The starting design was an 81-residue minibinder set against Activator of Hsp90 ATPase homologue 1/2-like C-terminal domain-containing protein. All structures and binding effects here were computed, and none was measured in an experiment.

Target sequence: MSHDAHFTHAHMVRFDRPLAATPKKVWAVLTDFTRLPGWYGGDSGLEGGEGGVVRLMGGHIRGTVTHWQPPRKLSYSWNVFGTNDERSPYPESYLTLELSPQGDGTMLALTHLPVLEPFEKVNAMGWHTFLDMVEAAVTGAPVEPREVYMKRNAERYGVDLNNMPR

Starting binder: MSLKDLIPYIMQFFDAEELAALSKDNKHSSEELDELKAEAEEVASEIFSVVTVDGERKTFEVTMFTMKDGNTIVDVEELEN

Predicted structure:
């Protein structure tokens, strides 16, 4: 039995999403307290700047801004809480959003790390749904109820609540 | 990881409207719930208080049953405020 380190792997979710809006417009949707509820849901906000408080979806997600380089890069920690303010024993993860100009629009790169392997599909469904809502918001289209996007993305990634992984 | 720990993690992407849809789709009688509790390898519940886009707070109880065949069955019940 070896006492040496063993090398292994961490899982992440990555999206590269072209958006038909300038980096400044995309940044506003991603960070402005009047815009966050439209895609994350009610009672969602963040304080700009490194060390800023992140509190989303009524406090089910809480974190701290770790990188703040408007309008190019935003990163914050991601911690899941239950309704009794009980923090999930799952490890803290990090969301990184990077915006680069692409023609008249933006390439948005989203990375969420670490993601637990059995829940890769759930995380893909969730982030794809949020990105669909962000896209609608930045193009000035009506943002539909989340259920519309979530149903489509659950089917896309094969997520079924009655057969969840362990 | 326990089933109780899993519920908030899975539900982090769901809002009030999605939970309401699940409540309709996963409706179980009290007899069915009793059978599930008796047969399940593990049972866990969490209560979620969520805010709609109109500002209304709604409360749901999410219960997960891990069955011996590996299936995980979900019950979502909307609670009165």

The binder's first helix lay along target Pro89, Tyr90 and Phe119. In the following loop, binder Gln12 hydrogen-bonded to target Trp78, binder Phe13 and Phe14 rested on a target helix, and binder Asp15 paired with target Arg146. The second helix met target Glu147 and Met150, while the strands reached target His60, Thr83 and the C-terminal tail.

## Mutant 1: Glu17Gln

Glu17Gln, in the binder's second helix, ranked about level with the start. The glutamate had only grazed target Glu147, and the glutamine just brushed target Pro145, Arg146 and Glu147. Charge seemed to matter little at this peripheral spot, and the start remained the current lead.

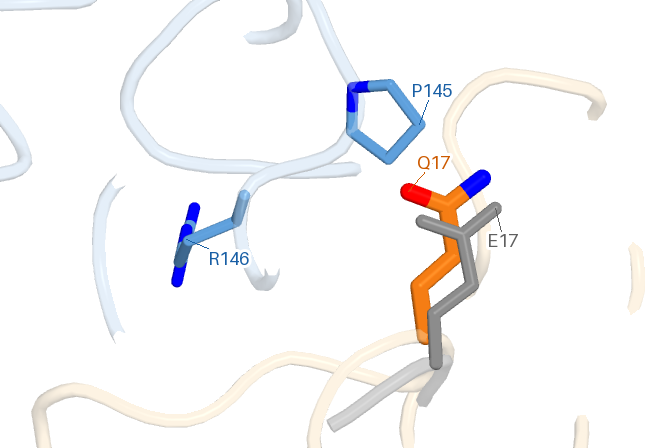
Glu17Gln near target Pro145 and Arg146, with the old side chain in gray, the new one in orange and target residues in blue. Each close-up shows one of several predicted models, with close polar atoms joined by dashes; the text follows the consensus of the predictions, so the two can differ.

## Mutant 2: Ser49Gln

The calculation was indifferent to Ser49Gln in the first strand, so it was not kept. The serine's backbone had hydrogen-bonded to target His60, whereas the glutamine made no lasting contact. That bond was apparently dispensable in this background.

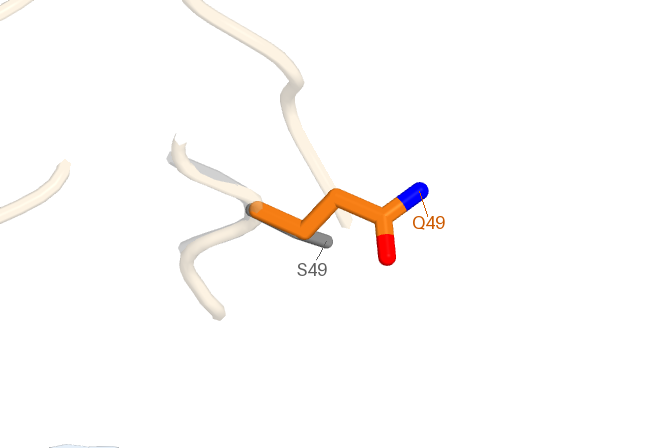
Ser49Gln, with no target residue near enough to be drawn.

## Mutant 3: Phe14Glu

Phe14Glu, in the loop between the binder's helices, was strongly disfavored by the calculation and dropped. The ring had rested on target Met125, and the mutant could not be placed reliably on the target. The likely problem was putting a carboxylate, which is costly to strip of water, against a nonpolar surface.

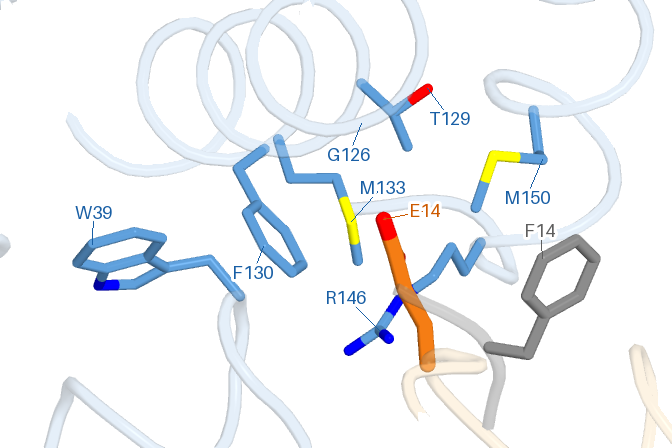
Phe14Glu laid onto the earlier design's pose, with target Trp39, Gly126, Thr129, Phe130, Met133, Arg146 and Met150.

## Mutant 4: Phe13Asp, Phe48Asn, Ser49Thr

Combining Phe13Asp in the same loop with Phe48Asn and Ser49Thr in the first strand ranked far lower than the current lead. Binder Phe13 had nestled among target Val122, Asn123, Gly126, Trp127 and Phe130. Binder Phe48 had only skimmed target His60 and Thr83, beside the backbone bond made by Ser49. No trustworthy pose emerged. Charging the aromatic site was the obvious suspect, although that replacement was never tested alone.

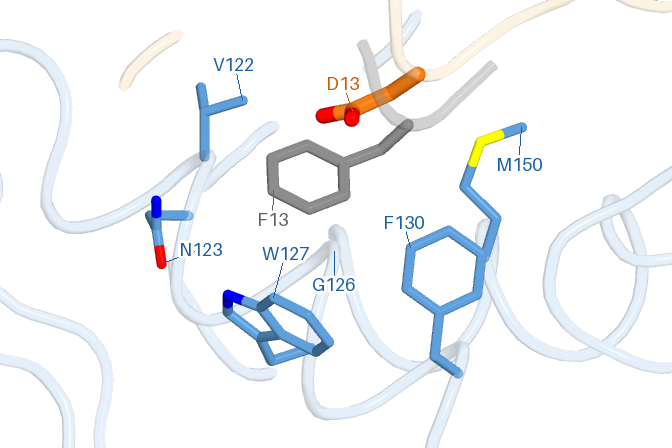
Phe13Asp among target Val122, Asn123, Gly126, Trp127, Phe130 and Met150.

## Mutant 5: Ile10Phe, Gly70Val, Val74Thr

Ile10Phe in the first helix, with Gly70Val and Val74Thr in the third strand, left the ranking essentially unchanged. Binder Phe10 kept the isoleucine's contact with target Met164 and added target Val122 and Leu161. Binder Val70 brushed the tail, which the glycine had not steadily touched. Binder Thr74 traded packing on target Leu161 for a hydrogen bond to its backbone, and formed a backbone bond with target Asn162. The extra contacts brought no net predicted benefit, and the set was not kept.

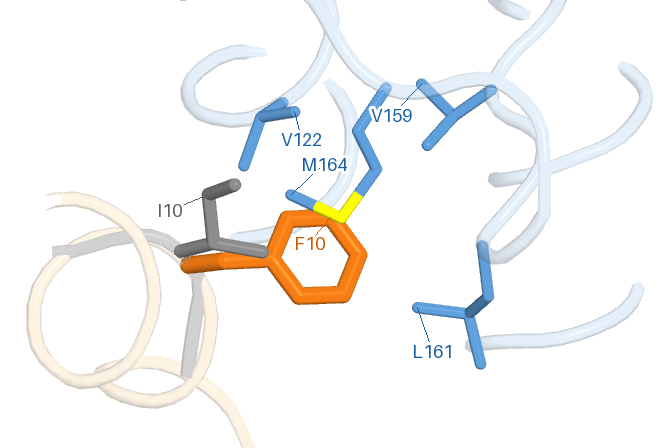
Ile10Phe beside target Val122, Val159, Leu161 and Met164.

## Mutant 6: Leu3Val, Ile10Lys, Phe14Tyr

With Leu3Val and Ile10Lys in the first helix and Phe14Tyr in the loop, the binder underperformed in silico, and the current lead stood. Binder Leu3 had hardly reached target Arg166, while binder Ile10 and Phe14 had lain against target Met164 and Met125, respectively. The mutant's placement was uncertain. Either the lysine's charge or the tyrosine's hydroxyl could have been a poor match for those methionines.

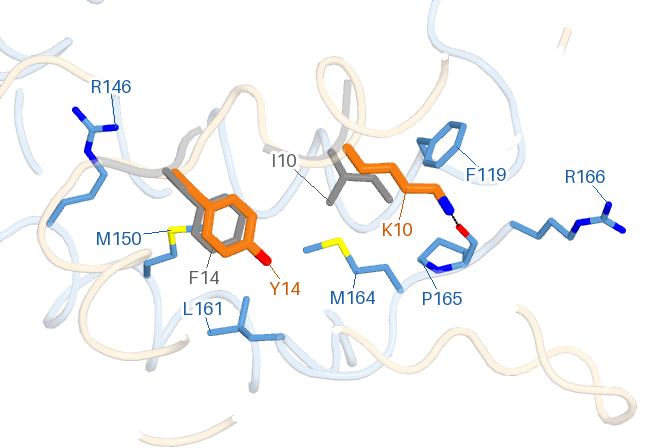
Ile10Lys and Phe14Tyr with target Phe119, Arg146, Met150, Leu161, Met164, Pro165 and Arg166.

## Mutant 7: Ile73Trp

Ile73Trp, in the third strand, was predicted to bind about as tightly as the current lead and was not adopted. The indole turned a glancing contact with target Asn162 into proper packing, but covering a polar loop residue probably offered little hydrophobic reward.

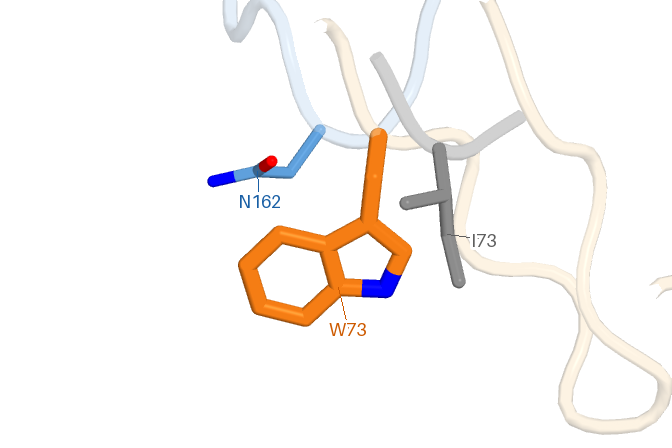
Ile73Trp next to target Asn162.

## Mutant 8: Asp5Met

Asp5Met, in the first helix, was neither favored nor disfavored. Both side chains leaned on target Pro89, suggesting that this contact was not choosy about chemistry. Binder Val51 also picked up target Gly42, but the start remained the current lead.

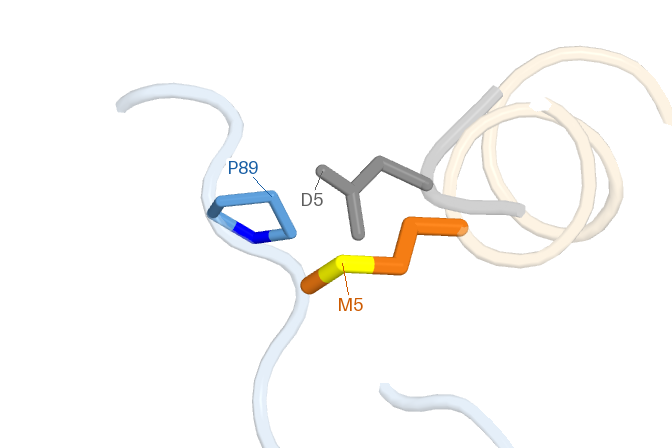
Asp5Met against target Pro89.

## Mutant 9: Gln12Ile

Gln12Ile, in the loop after the first helix, was predicted to bind much more tightly and became the current lead. The glutamine had hydrogen-bonded to target Trp78 and touched target Val80. The isoleucine instead settled against target Met57, His60, Ile61 and Trp78, a largely nonpolar patch where burying a branched hydrocarbon plausibly outweighed the lost bond. Elsewhere, binder Glu41 gained a salt bridge to target Arg166, and binder Asn26 a hydrogen bond to target Asn162.

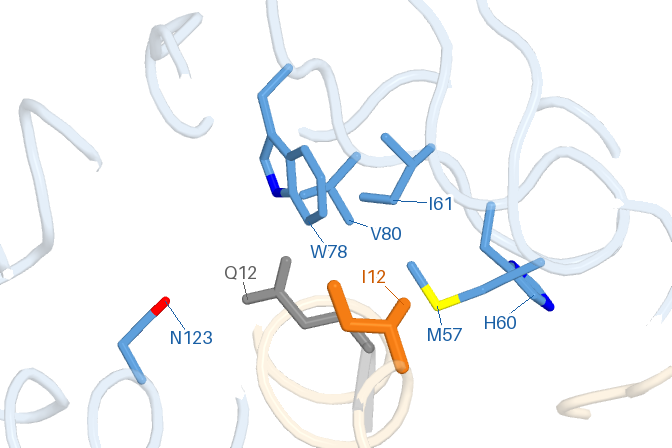
Gln12Ile with target Met57, His60, Ile61, Trp78, Val80 and Asn123.

## Mutant 10: Asp15Ser, Thr66Leu, Glu77Lys

Added to the Ile12 design, Asp15Ser in the loop, Thr66Leu in the second strand and Glu77Lys in the third ranked far lower and were discarded. Binder Ser15 lost the aspartate's salt bridge and scarcely reached target Arg146. Binder position 66 packed against target Arg166 either way, and position 77 had no stable contact before or after. The missing bridge was the likeliest cause, though the other replacements could have contributed.

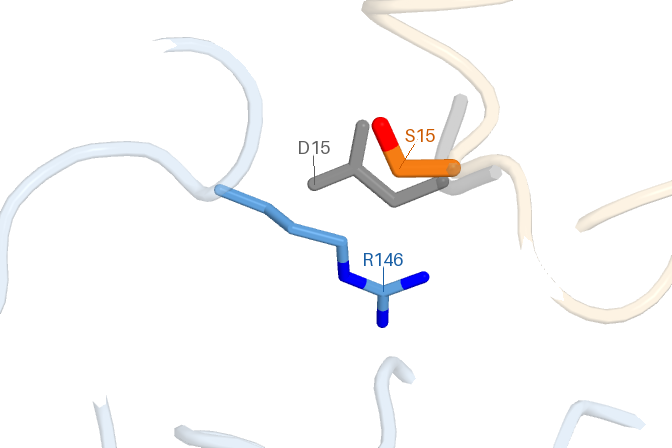
Asp15Ser beside target Arg146.

## Mutant 11: Glu41Asp, Phe48Leu, Ser49Thr

The first-strand replacements Glu41Asp, Phe48Leu and Ser49Thr together underperformed the current lead by a wide margin in silico. The shorter binder Asp41 no longer bridged to target Arg166, and binder Leu48 only grazed target His60, where the phenylalanine had packed. Binder Thr49 kept a backbone bond to target His60 but lacked the lead's bond to target Thr83. Each replacement was chemically conservative, yet their losses may have added up.

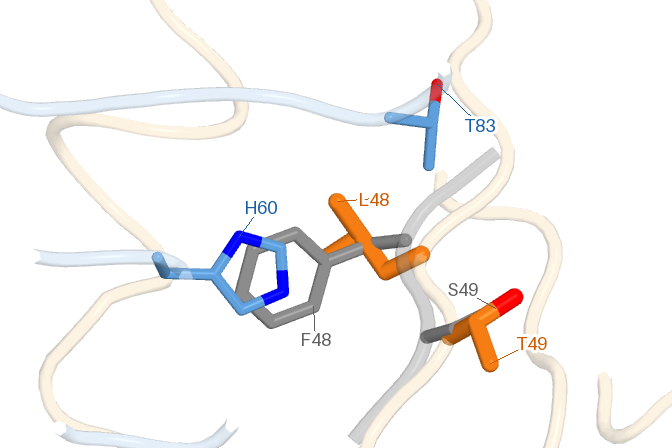
Ser49Thr and Phe48Leu near target His60 and Thr83.

## Mutant 12: Asp15Thr

On its own, Asp15Thr was predicted to bind far more weakly than the current lead. The threonine still lay against target Arg146 but could not form the salt bridge, and binder Tyr9 lost its hold on target Leu116. Together with the Asp15Ser mutant, this suggested that the loop needed a negative charge here as well as contact.

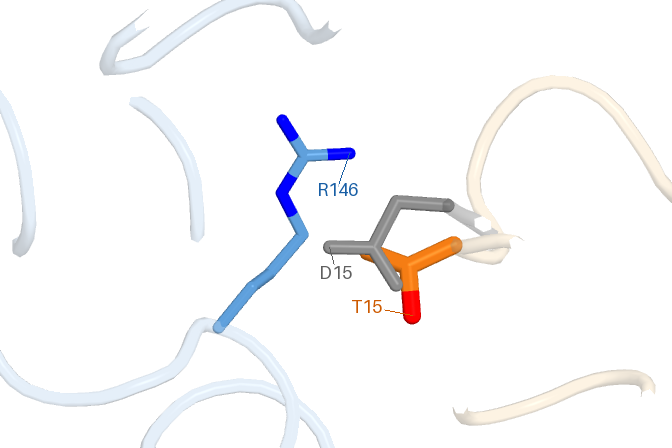
Asp15Thr beside target Arg146.

## Mutant 13: Ile12Gln, Glu18Asp, Val50Lys

The loop reversion Ile12Gln, with Glu18Asp in the second helix and Val50Lys in the first strand, ranked higher and became the current lead. Binder Gln12 gave up the isoleucine's nonpolar patch and resumed its contacts with target Trp78 and Val80. Binder Glu18 had packed against target Arg146, Glu147 and Met150; the aspartate left the like-charged Glu147 and formed a salt bridge with Arg146. Binder Lys50 lay against target His60, whereas the valine had made no lasting contact. These gains may have more than paid for losing the isoleucine, so the result did not show glutamine to be preferable.

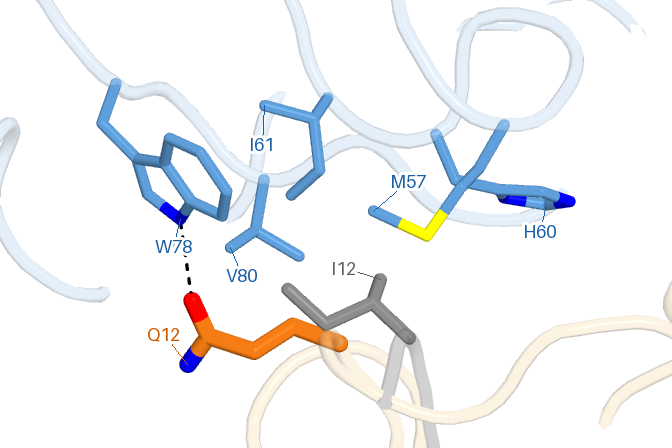
Ile12Gln with target Met57, His60, Ile61, Trp78 and Val80.

## Mutant 14: Glu42Lys

The calculation strongly disfavored Glu42Lys, in the first strand, relative to the new lead. The glutamate had formed a salt bridge with target Arg166, while the lysine found no steady partner. Binder Leu3 and Leu6 also lost that arginine, consistent with the reversed charge unsettling the end of the target's tail.

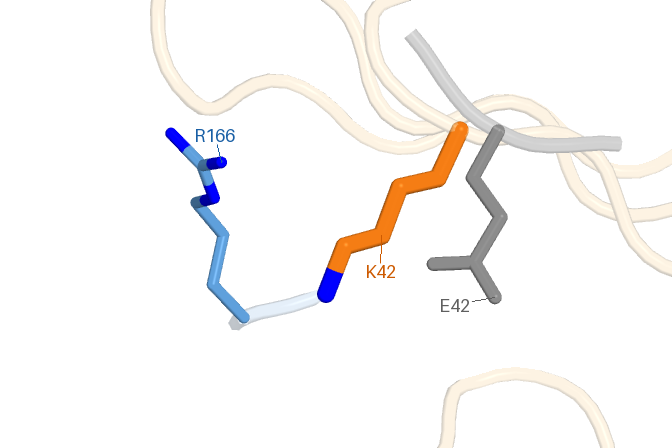
Glu42Lys near target Arg166.

## Mutant 15: Ile10Met, Phe14Ile, Ala21Glu

Ile10Met in the first helix, Phe14Ile in the loop and Ala21Glu in the second helix ranked far below the current lead. Binder Ile10 had contacted target Phe119, Val122, Met164 and Pro165, of which the methionine kept only Met164. Binder Ile14 lost the ring's packing on target Met125 and Met150. Binder Glu21 gained a salt bridge to target Lys151 but sat near the like-charged target Glu147, where the alanine had rested. Poorer packing, repulsion or both could have been responsible.

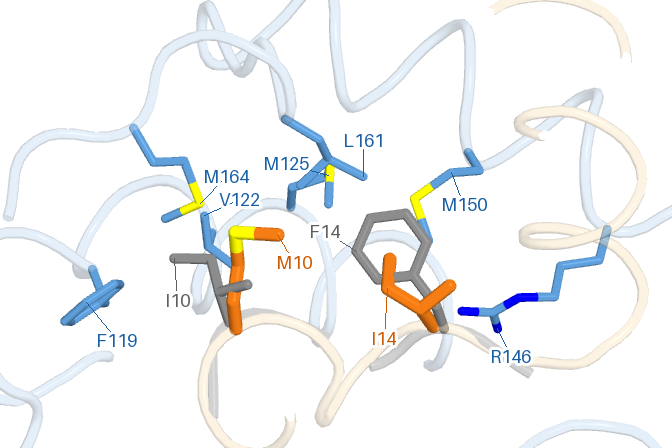
Ile10Met and Phe14Ile with target Phe119, Val122, Met125, Arg146, Met150, Leu161 and Met164.

## The resulting design

Mutant 13 was the best overall and ranked far higher than the start, from which it differed only by Glu18Asp and Val50Lys.

Final binder: MSLKDLIPYIMQFFDAEDLAALSKDNKHSSEELDELKAEAEEVASEIFSKVTVDGERKTFEVTMFTMKDGNTIVDVEELEN

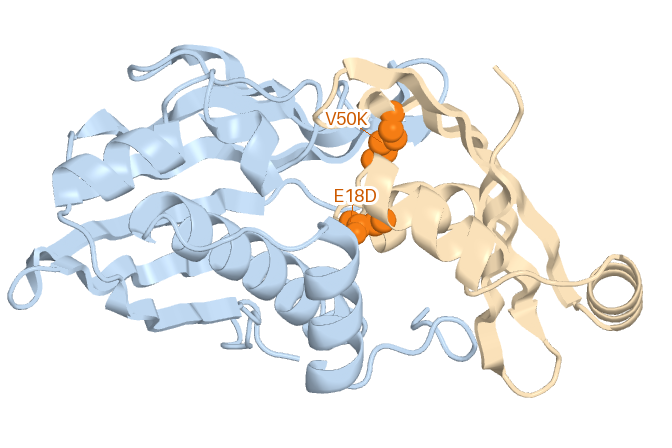
The whole final complex, with the target in pale blue, the binder in pale orange and side chains that differ from the start as orange spheres.

For this target, the predictions favored a nonpolar center made of binder Phe13 and Phe14, supported by isoleucine or perhaps phenylalanine at position 10. Around it they favored acids facing the target's arginines: binder Asp15 at target Arg146, and binder Glu42, possibly with Glu41, at target Arg166. Binder Asp18 and Lys50 were favored as a pair. Isoleucine at binder position 12 was strongly favored alone but was never combined with that pair.

The calculations argued against putting charge into the nonpolar center, neutralizing binder Asp15 or reversing the charge of binder Glu42. Extra hydrophobic bulk at binder positions 5 and 73 earned no predicted gain.